Nanobody mutations against phenolic acid decarboxylase PadC

The target is bacterial phenolic acid decarboxylase PadC: MPHGLVGKRIKYRYANGWEYQVYYESEQKVSYEVISGPFAGRRAYQVTCSREVAPNIFMVGWYEETGTVVVQTVNLNAMEVTGFVAFPRWVFDNPALTHGNKDDDLPRLMHMRETMPDAPREIVFEVARIFSVETSIGGEHEKV

The starting nanobody, numbered sequentially along its chain, is: EVQLVESGGGLVQAGGSLRLSCVASGIIVSKHIIAWYRQPPGNERDWVATIFRKSINYADSVKGRFTVSRDNAKNTLYLQMNSLEPEDTATYYCWDQRHQIWGQGTLVTVSS

A model of the two together, with the target as the first chain:
């Protein structure tokens, strides 16, 4: 049985005002859109590791085509996401270079991941408030 | 060392305006995630606005009334507060996310 986060589309906003919409398609796949903040307009999908670590609390981790590493804990009891994000130096310093969507920009992003300055990474470790949770009806997948 | 110093607070009548300043040292404000927060008397700090690069985000409660700007030559952030309401009464802080550093705060009192 997939864990209880699968099939959910959530919207959450960090204390700094940055907002995201994430669809947890399977235990191994998410897709998302960055709604506000310096990375706004970015759309991507990611291969994930995810599991329920306590009732209604999930840990999800992924490694992006930009080189960004994300680990999040999604707590549906408290309606919070705790995000740990390790940005490559080039990503944090140049958010606009990551705009667009993954399907259209993958070769460019992978090239930059391999060639642009990675260190020192910028670590962001913050809590976001979940303000929307929707369950998707099966059979349709979000393209990114 | 990193320091943030707020100024420009004071007493103002409802409907009035104030401009707050946050002068930074030890960081370059254009390269950091910097936010304005406020703490109403007897309450927790509330997020007001964040600036990073060209991105500025506002809390719903201040959108359209408050404006953040930056003067890179003076390494200073500003919070322009218009159409002030008694509910805006608070101590206003700037905050550097990277270092988790707060300023000392500047008190804004809005009278009816």
């Amino acid at each position: 049985m997939p864990h209880g986060l699968v099939g959910k589309r959530i919207k959450y906003r960090y204390a700094n005002g940055w907002e995201y919409q994430v669809y947890y398609e399977s235990e191994q796949k998410v897709s998302y859109e960055v709604i506000s903040g310096p990375f706004a307009g970015r759309r991507a999908y990611q291969v994930t590791c995810s599991r329920e670590v306590a009732p209604n609390i999930f840990m999800v981790g992924w490694y992006e085509e930009t080189g960004t590493v994300v680990v999040q804990t999604v707590n549906l009891n408290a309606m919070e996401v705790t995000g740990f994000v390790a940005f490559p130096r080039w990503v944090f310093d140049n958010p606009a270079l990551t705009h667009g969507n993954k399907d259209d920009d993958l070769p460019r992003l992978m090239h930059m991941r391999e060639t642009m300055p990675d260190a020192p990474r910028e670590i962001v470790f913050e809590v976001a408030r979940i303000f929307s949770v929707e369950t998707s009806i099966g059979g349709e997948h979000e393209k990114v | 060392e990193v320091q943030l110093v707020e100024s420009g607070g004071g007493l103002v009548q409802a409907g009035g305006s104030l401009r707050l300043s946050c002068v930074a040292s030890g960081i370059i404000v254009s390269k950091h995630i910097i936010a304005w927060y406020r703490q109403p008397p007897g309450n927790e700090r509330d997020w007001v606005a964040t600036i990073f690069r060209k991105s500025i985000n506002y809390a719903d409660s201040v959108k359209g009334r408050f404006t953040v700007s930056r003067d890179n030559a003076k390494n200073t952030l500003y919070l322009q507060m218009n159409s002030l309401e008694p509910e805006d009464t608070a101590t206003y802080y700037c905050w550097d996310q990277r270092h988790q550093i707060w300023g000392q705060g500047t008190l804004v009192t809005v009278s009816s």

All structures and binding outcomes here come from computation, not measurement.

The first mutant makes S55H and N57D in the binder's CDR2. S55 rests against target P38, while N57 only grazes target N16, G17, W18, S36 and G37. Would you expect it to bind better than the starting design?

Result: Yes, it is predicted to bind better, and it becomes the template for further mutations. H55 lies against target G37 and P38, both new residues hydrogen-bond to the G37 backbone, and D57 also bonds to target W18. Binder W47 trades contact with target A15 for a hydrogen bond to the N16 backbone. The added bonds probably explain the gain, though neither mutation can be credited alone.

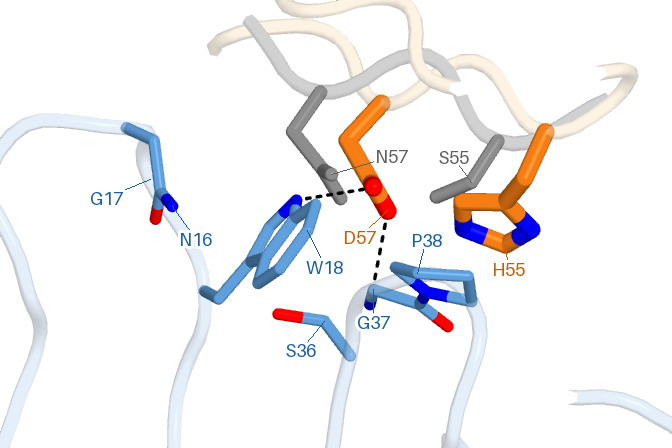
S55H and N57D near target W18, G37 and P38, with old side chains gray, new ones orange and target residues blue. Only one of the repeated predictions is pictured each time, with dashes for its possible hydrogen bonds; the discussion ignores those that don't recur across predictions.

Binder I33 in CDR1 and F52 in CDR2 both touch target W18 and F92, and F52 also meets P38. Do I33D and F52W make the association less stable?

Result: Yes, it is predicted to be far less stable, with no reliable placement of the binder. Burying a charge against aromatic rings is probably costly, and tryptophan may crowd the site.

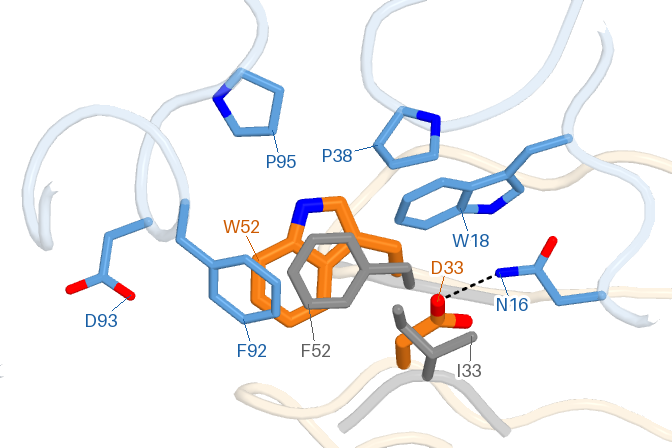
I33D and F52W near target W18, P38 and F92.

Next to F52 and its nonpolar contacts, binder R53 forms a salt bridge with target D93. How would F52R with R53M change the interaction?

Result: It would weaken it greatly, the model predicts, and no dependable complex emerges. Methionine cannot keep the salt bridge, and arginine brings charge to a hydrophobic patch, so either could be responsible.

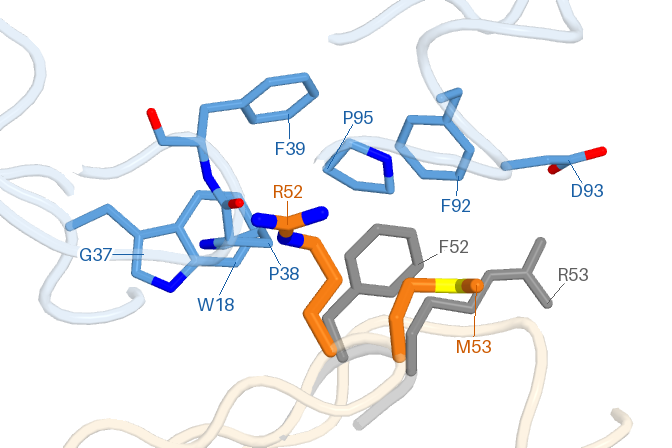
F52R and R53M overlaid on the template's pose, near target W18, F92 and D93.

I33L reshapes a binder side chain touching target W18 and F92, while D57Y replaces the one hydrogen-bonded to W18 and G37. Is this mutant a better binder than the template?

Result: No, predicted binding is far worse, and its position is uncertain. Tyrosine may be too large to reproduce aspartate's bonds, though leucine's different branching could also matter.

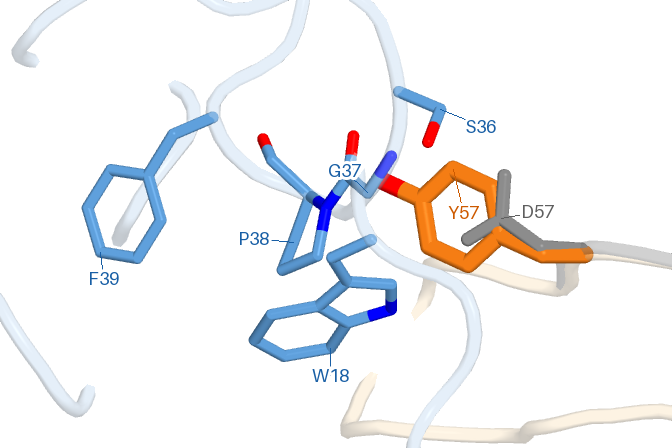
D57Y overlaid on the template's pose, near target W18 and G37.

In CDR2, R53 pairs with target D93, and H55 bonds to the backbone of target G37. Do R53V and H55F destabilize the complex?

Result: Yes, computed stability falls sharply, leaving no trustworthy binding geometry. Neither new side chain can form hydrogen bonds or salt bridges, which suggests that nonpolar contact is a poor substitute here.

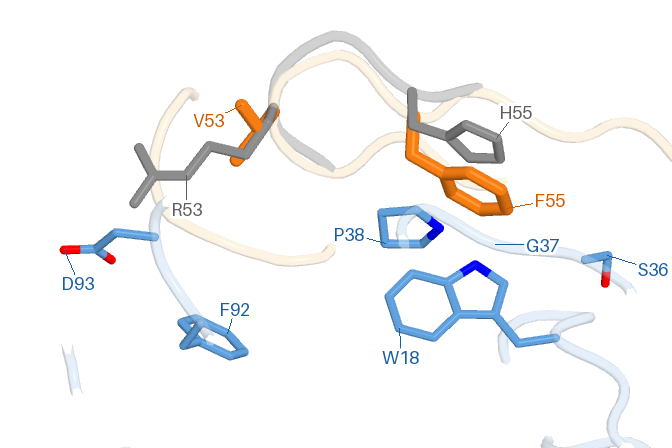
R53V and H55F overlaid on the template's pose, near target G37, P38 and D93.

T50, also in CDR2, touches target N16 and hydrogen-bonds to its backbone, while F52 sits against target W18, P38 and F92. What would T50L with F52Y do to the interaction?

Result: It is expected to weaken it severely, and the model cannot place the binder with confidence. Leucine lacks threonine's hydroxyl, while tyrosine adds one where it may find no partner.

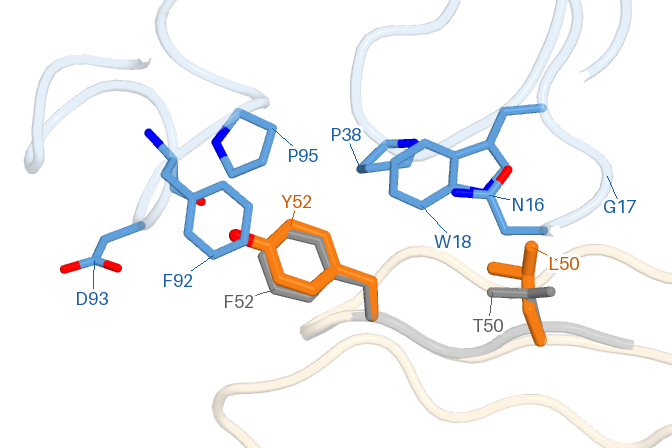
T50L and F52Y overlaid on the template's pose, near target N16, W18 and F92.

Neither K54 in CDR2 nor H99 in CDR3 has lasting contact with the target. Suppose someone claims that K54D with H99N makes a better binder. Do you agree?

Result: The prediction agrees, and both mutations join the template. Neither new residue touches the target consistently, so the contacts do not explain the gain.

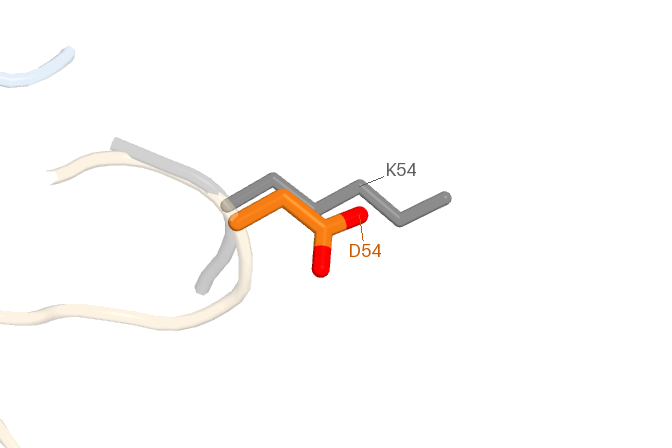
K54D, with no target residue near enough to draw.

F52V changes the binder ring lying against target W18, P38 and F92, and H55R changes the one bonded to target G37. Is the association less stable?

Result: Yes, it is modelled as much less stable, without a reliable bound arrangement. Valine probably covers too little of the patch, and flexible arginine may not reproduce histidine's fit.

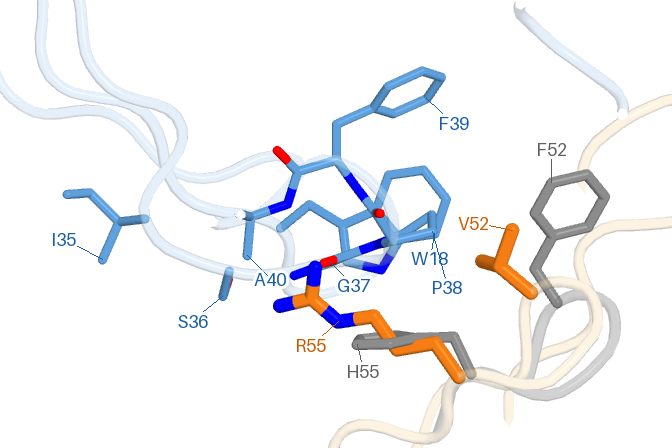
F52V and H55R overlaid on the template's pose, near target W18, G37 and P38.

K31 in CDR1 just brushes target F92, and Q100 in CDR3 hydrogen-bonds to target E126. How would K31R with Q100D change the interaction?

Result: It is predicted to strengthen it, and this mutant becomes the template. R31 still only brushes F92, and D100 has no persistent target contact. The contacts leave the improvement unexplained, but the bond from position 100 appears dispensable.

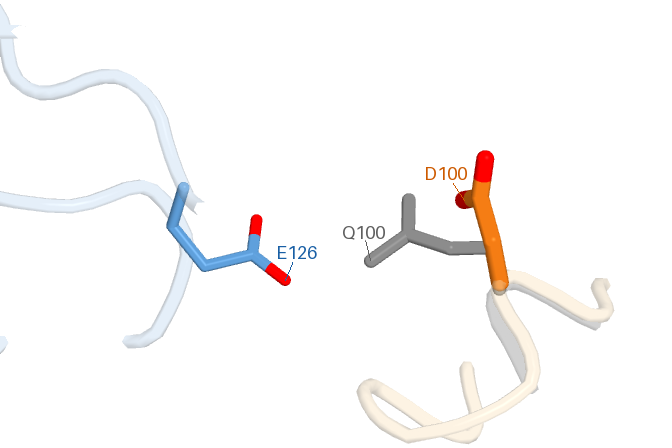
Q100D near target E126.

R98 in CDR3 forms a salt bridge with target E122 but also lies near the like charge of target R89. Binder H55 holds against target G37 and P38. Do H55R and R98F make a better binder?

Result: No, computed binding is far worse, with no convincing pose. Losing the salt bridge may outweigh any relief from repulsion, but H55R also appears in an earlier weakened mutant and could be the cause.

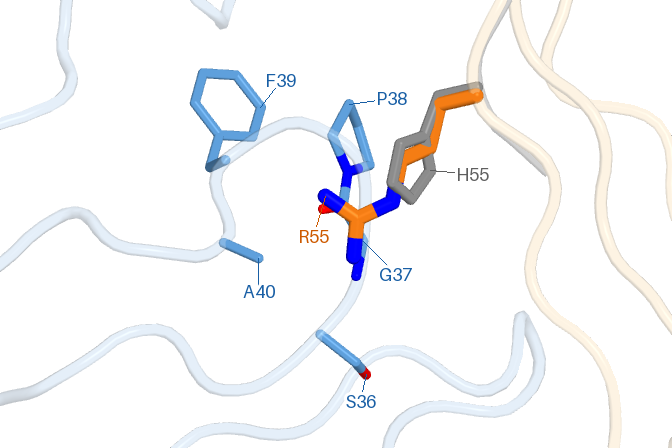
H55R overlaid on the template's pose, near target G37 and P38.

Binder T50 bonds to the target N16 backbone and now also touches W18, which binder F52 meets along with P38 and F92. Do T50V and F52L make the association less stable?

Result: Yes, predicted stability drops steeply, and the binder's placement is unresolved. Valine resembles threonine in shape but lacks its hydroxyl, so a lost hydrogen bond may compound the smaller surface of leucine.

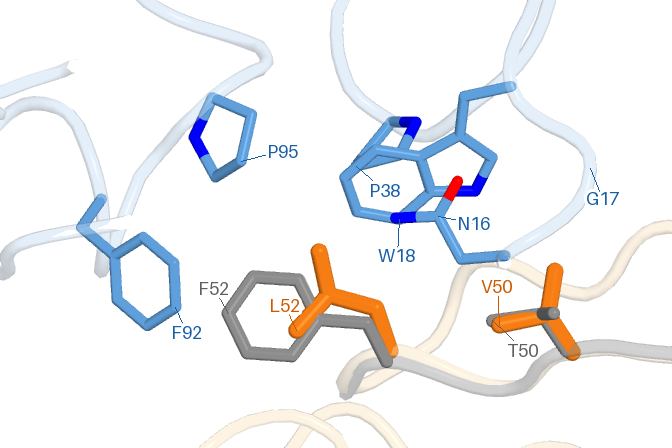
T50V and F52L overlaid on the template's pose, near target N16, W18 and F92.

Q97 in CDR3 hydrogen-bonds to target N16 and leans on E126. How would Q97V, together with F52W at the hydrophobic patch, affect the interaction?

Result: It would greatly weaken the modelled interaction, and no new contacts can be trusted. Valine cannot replace glutamine's bond, and tryptophan may again be too bulky.

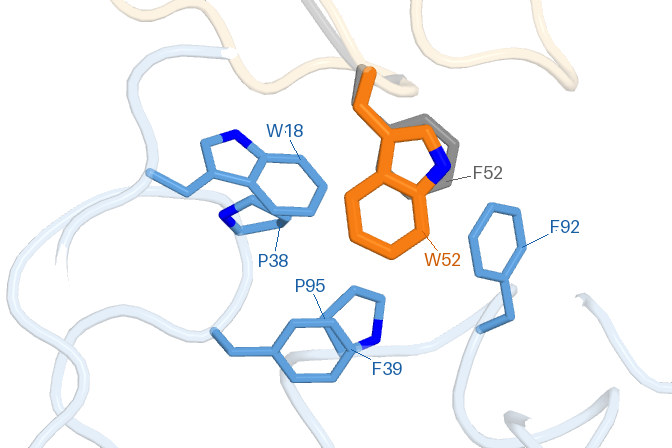
F52W near target W18, P38 and F92.

R53L and D57S replace the binder's salt bridge partner for target D93 and its hydrogen-bond partner for W18 and G37. Does this mutant bind better than the template?

Result: No, it is predicted to bind worse. L53 rests on target P95 instead, and S57 only skims W18 and G37. The new nonpolar contact apparently fails to repay the lost polar ones.

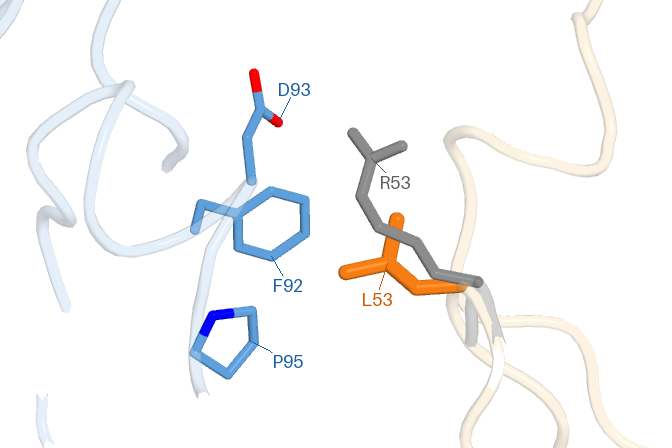
R53L near target F92, D93 and P95.

Binder F52 spans target W18, P38 and F92, while H55 touches G37 and P38. Do F52L and H55S, which restores the original serine, destabilize the complex?

Result: Yes, computed stability is lower. L52 keeps W18 and F92 but loses P38, and S55 touches P38 without bonding to G37. Binder T50 loses its contact with target W18, and D57 its hydrogen bond to it, although R53 gains a bond to the target F92 backbone and Q97 settles against N16. Since F52L is compatible with a defined complex here, T50V probably contributes to the larger loss seen earlier.

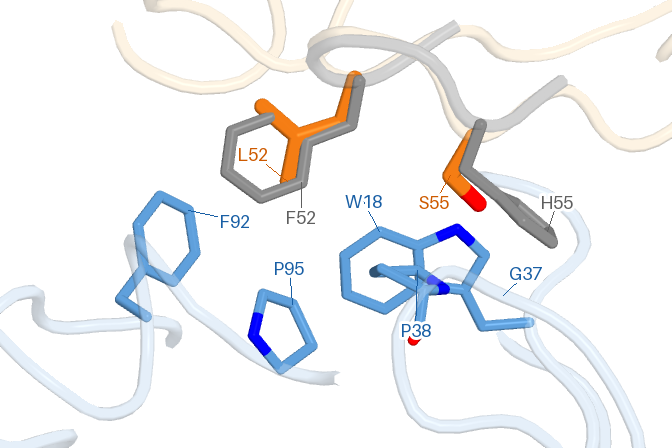
F52L and H55S near target W18, G37, P38 and F92.

Binder T50 and Q97 both hydrogen-bond to target N16, and they touch W18 and E126 respectively. How would T50A with Q97Y change the interaction?

Result: It is expected to weaken it greatly, with no dependable bound structure. Alanine removes one bond to N16, and the bulk of tyrosine may disrupt the other.

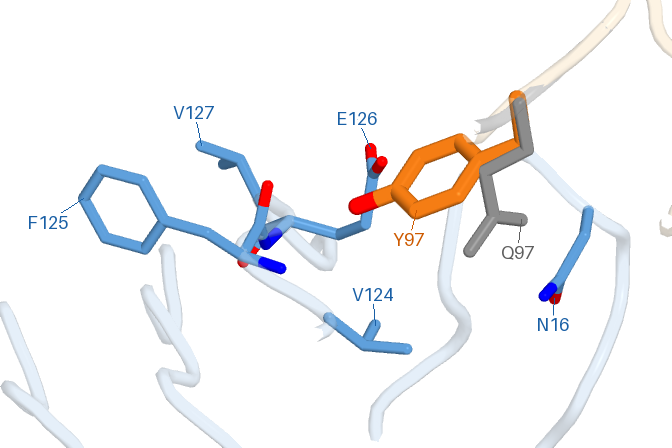
Q97Y overlaid on the template's pose, near target N16 and E126.

The best design carries K31R, K54D, S55H, N57D, H99N and Q100D, and is predicted to bind far better than the start, with a confidently modelled interface. Its sequence is: EVQLVESGGGLVQAGGSLRLSCVASGIIVSRHIIAWYRQPPGNERDWVATIFRDHIDYADSVKGRFTVSRDNAKNTLYLQMNSLEPEDTATYYCWDQRNDIWGQGTLVTVSS

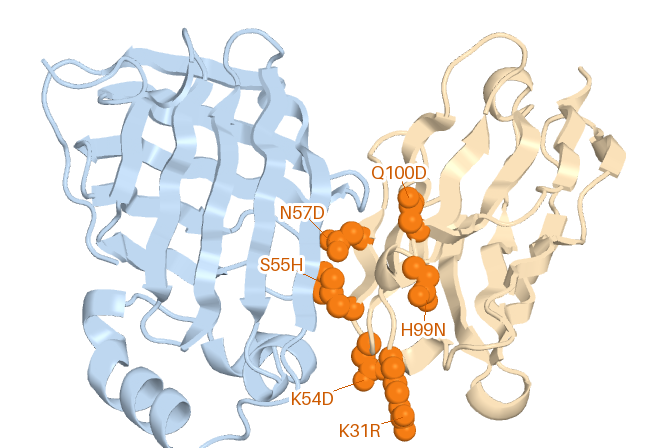
The final complex, with the target pale blue, the binder pale orange and the mutated side chains as orange spheres.

Against PadC, the predictions favor a hydrophobic center surrounded by well-placed polar groups. Binder I33 and F52 cover target W18 and F92, with phenylalanine also reaching P38. Target N16 takes hydrogen bonds from the small hydroxyl side chain of T50, the amide of Q97 and framework W47, while binder Y37 bonds to the A15 backbone and W95 lies against A15 and N16. Histidine at binder position 55 and aspartate at 57 suit the target's G37 backbone, with aspartate also engaging W18. Arginines at 53 and 98 pair with target D93 and E122.

The predictions disfavor putting charge into the hydrophobic center, resizing F52, or exchanging the surrounding polar partners for nonpolar side chains. They leave room for change at binder positions 31, 54, 99 and 100, away from the core contacts. Because every mutant changes two residues, each single-position preference remains an inference.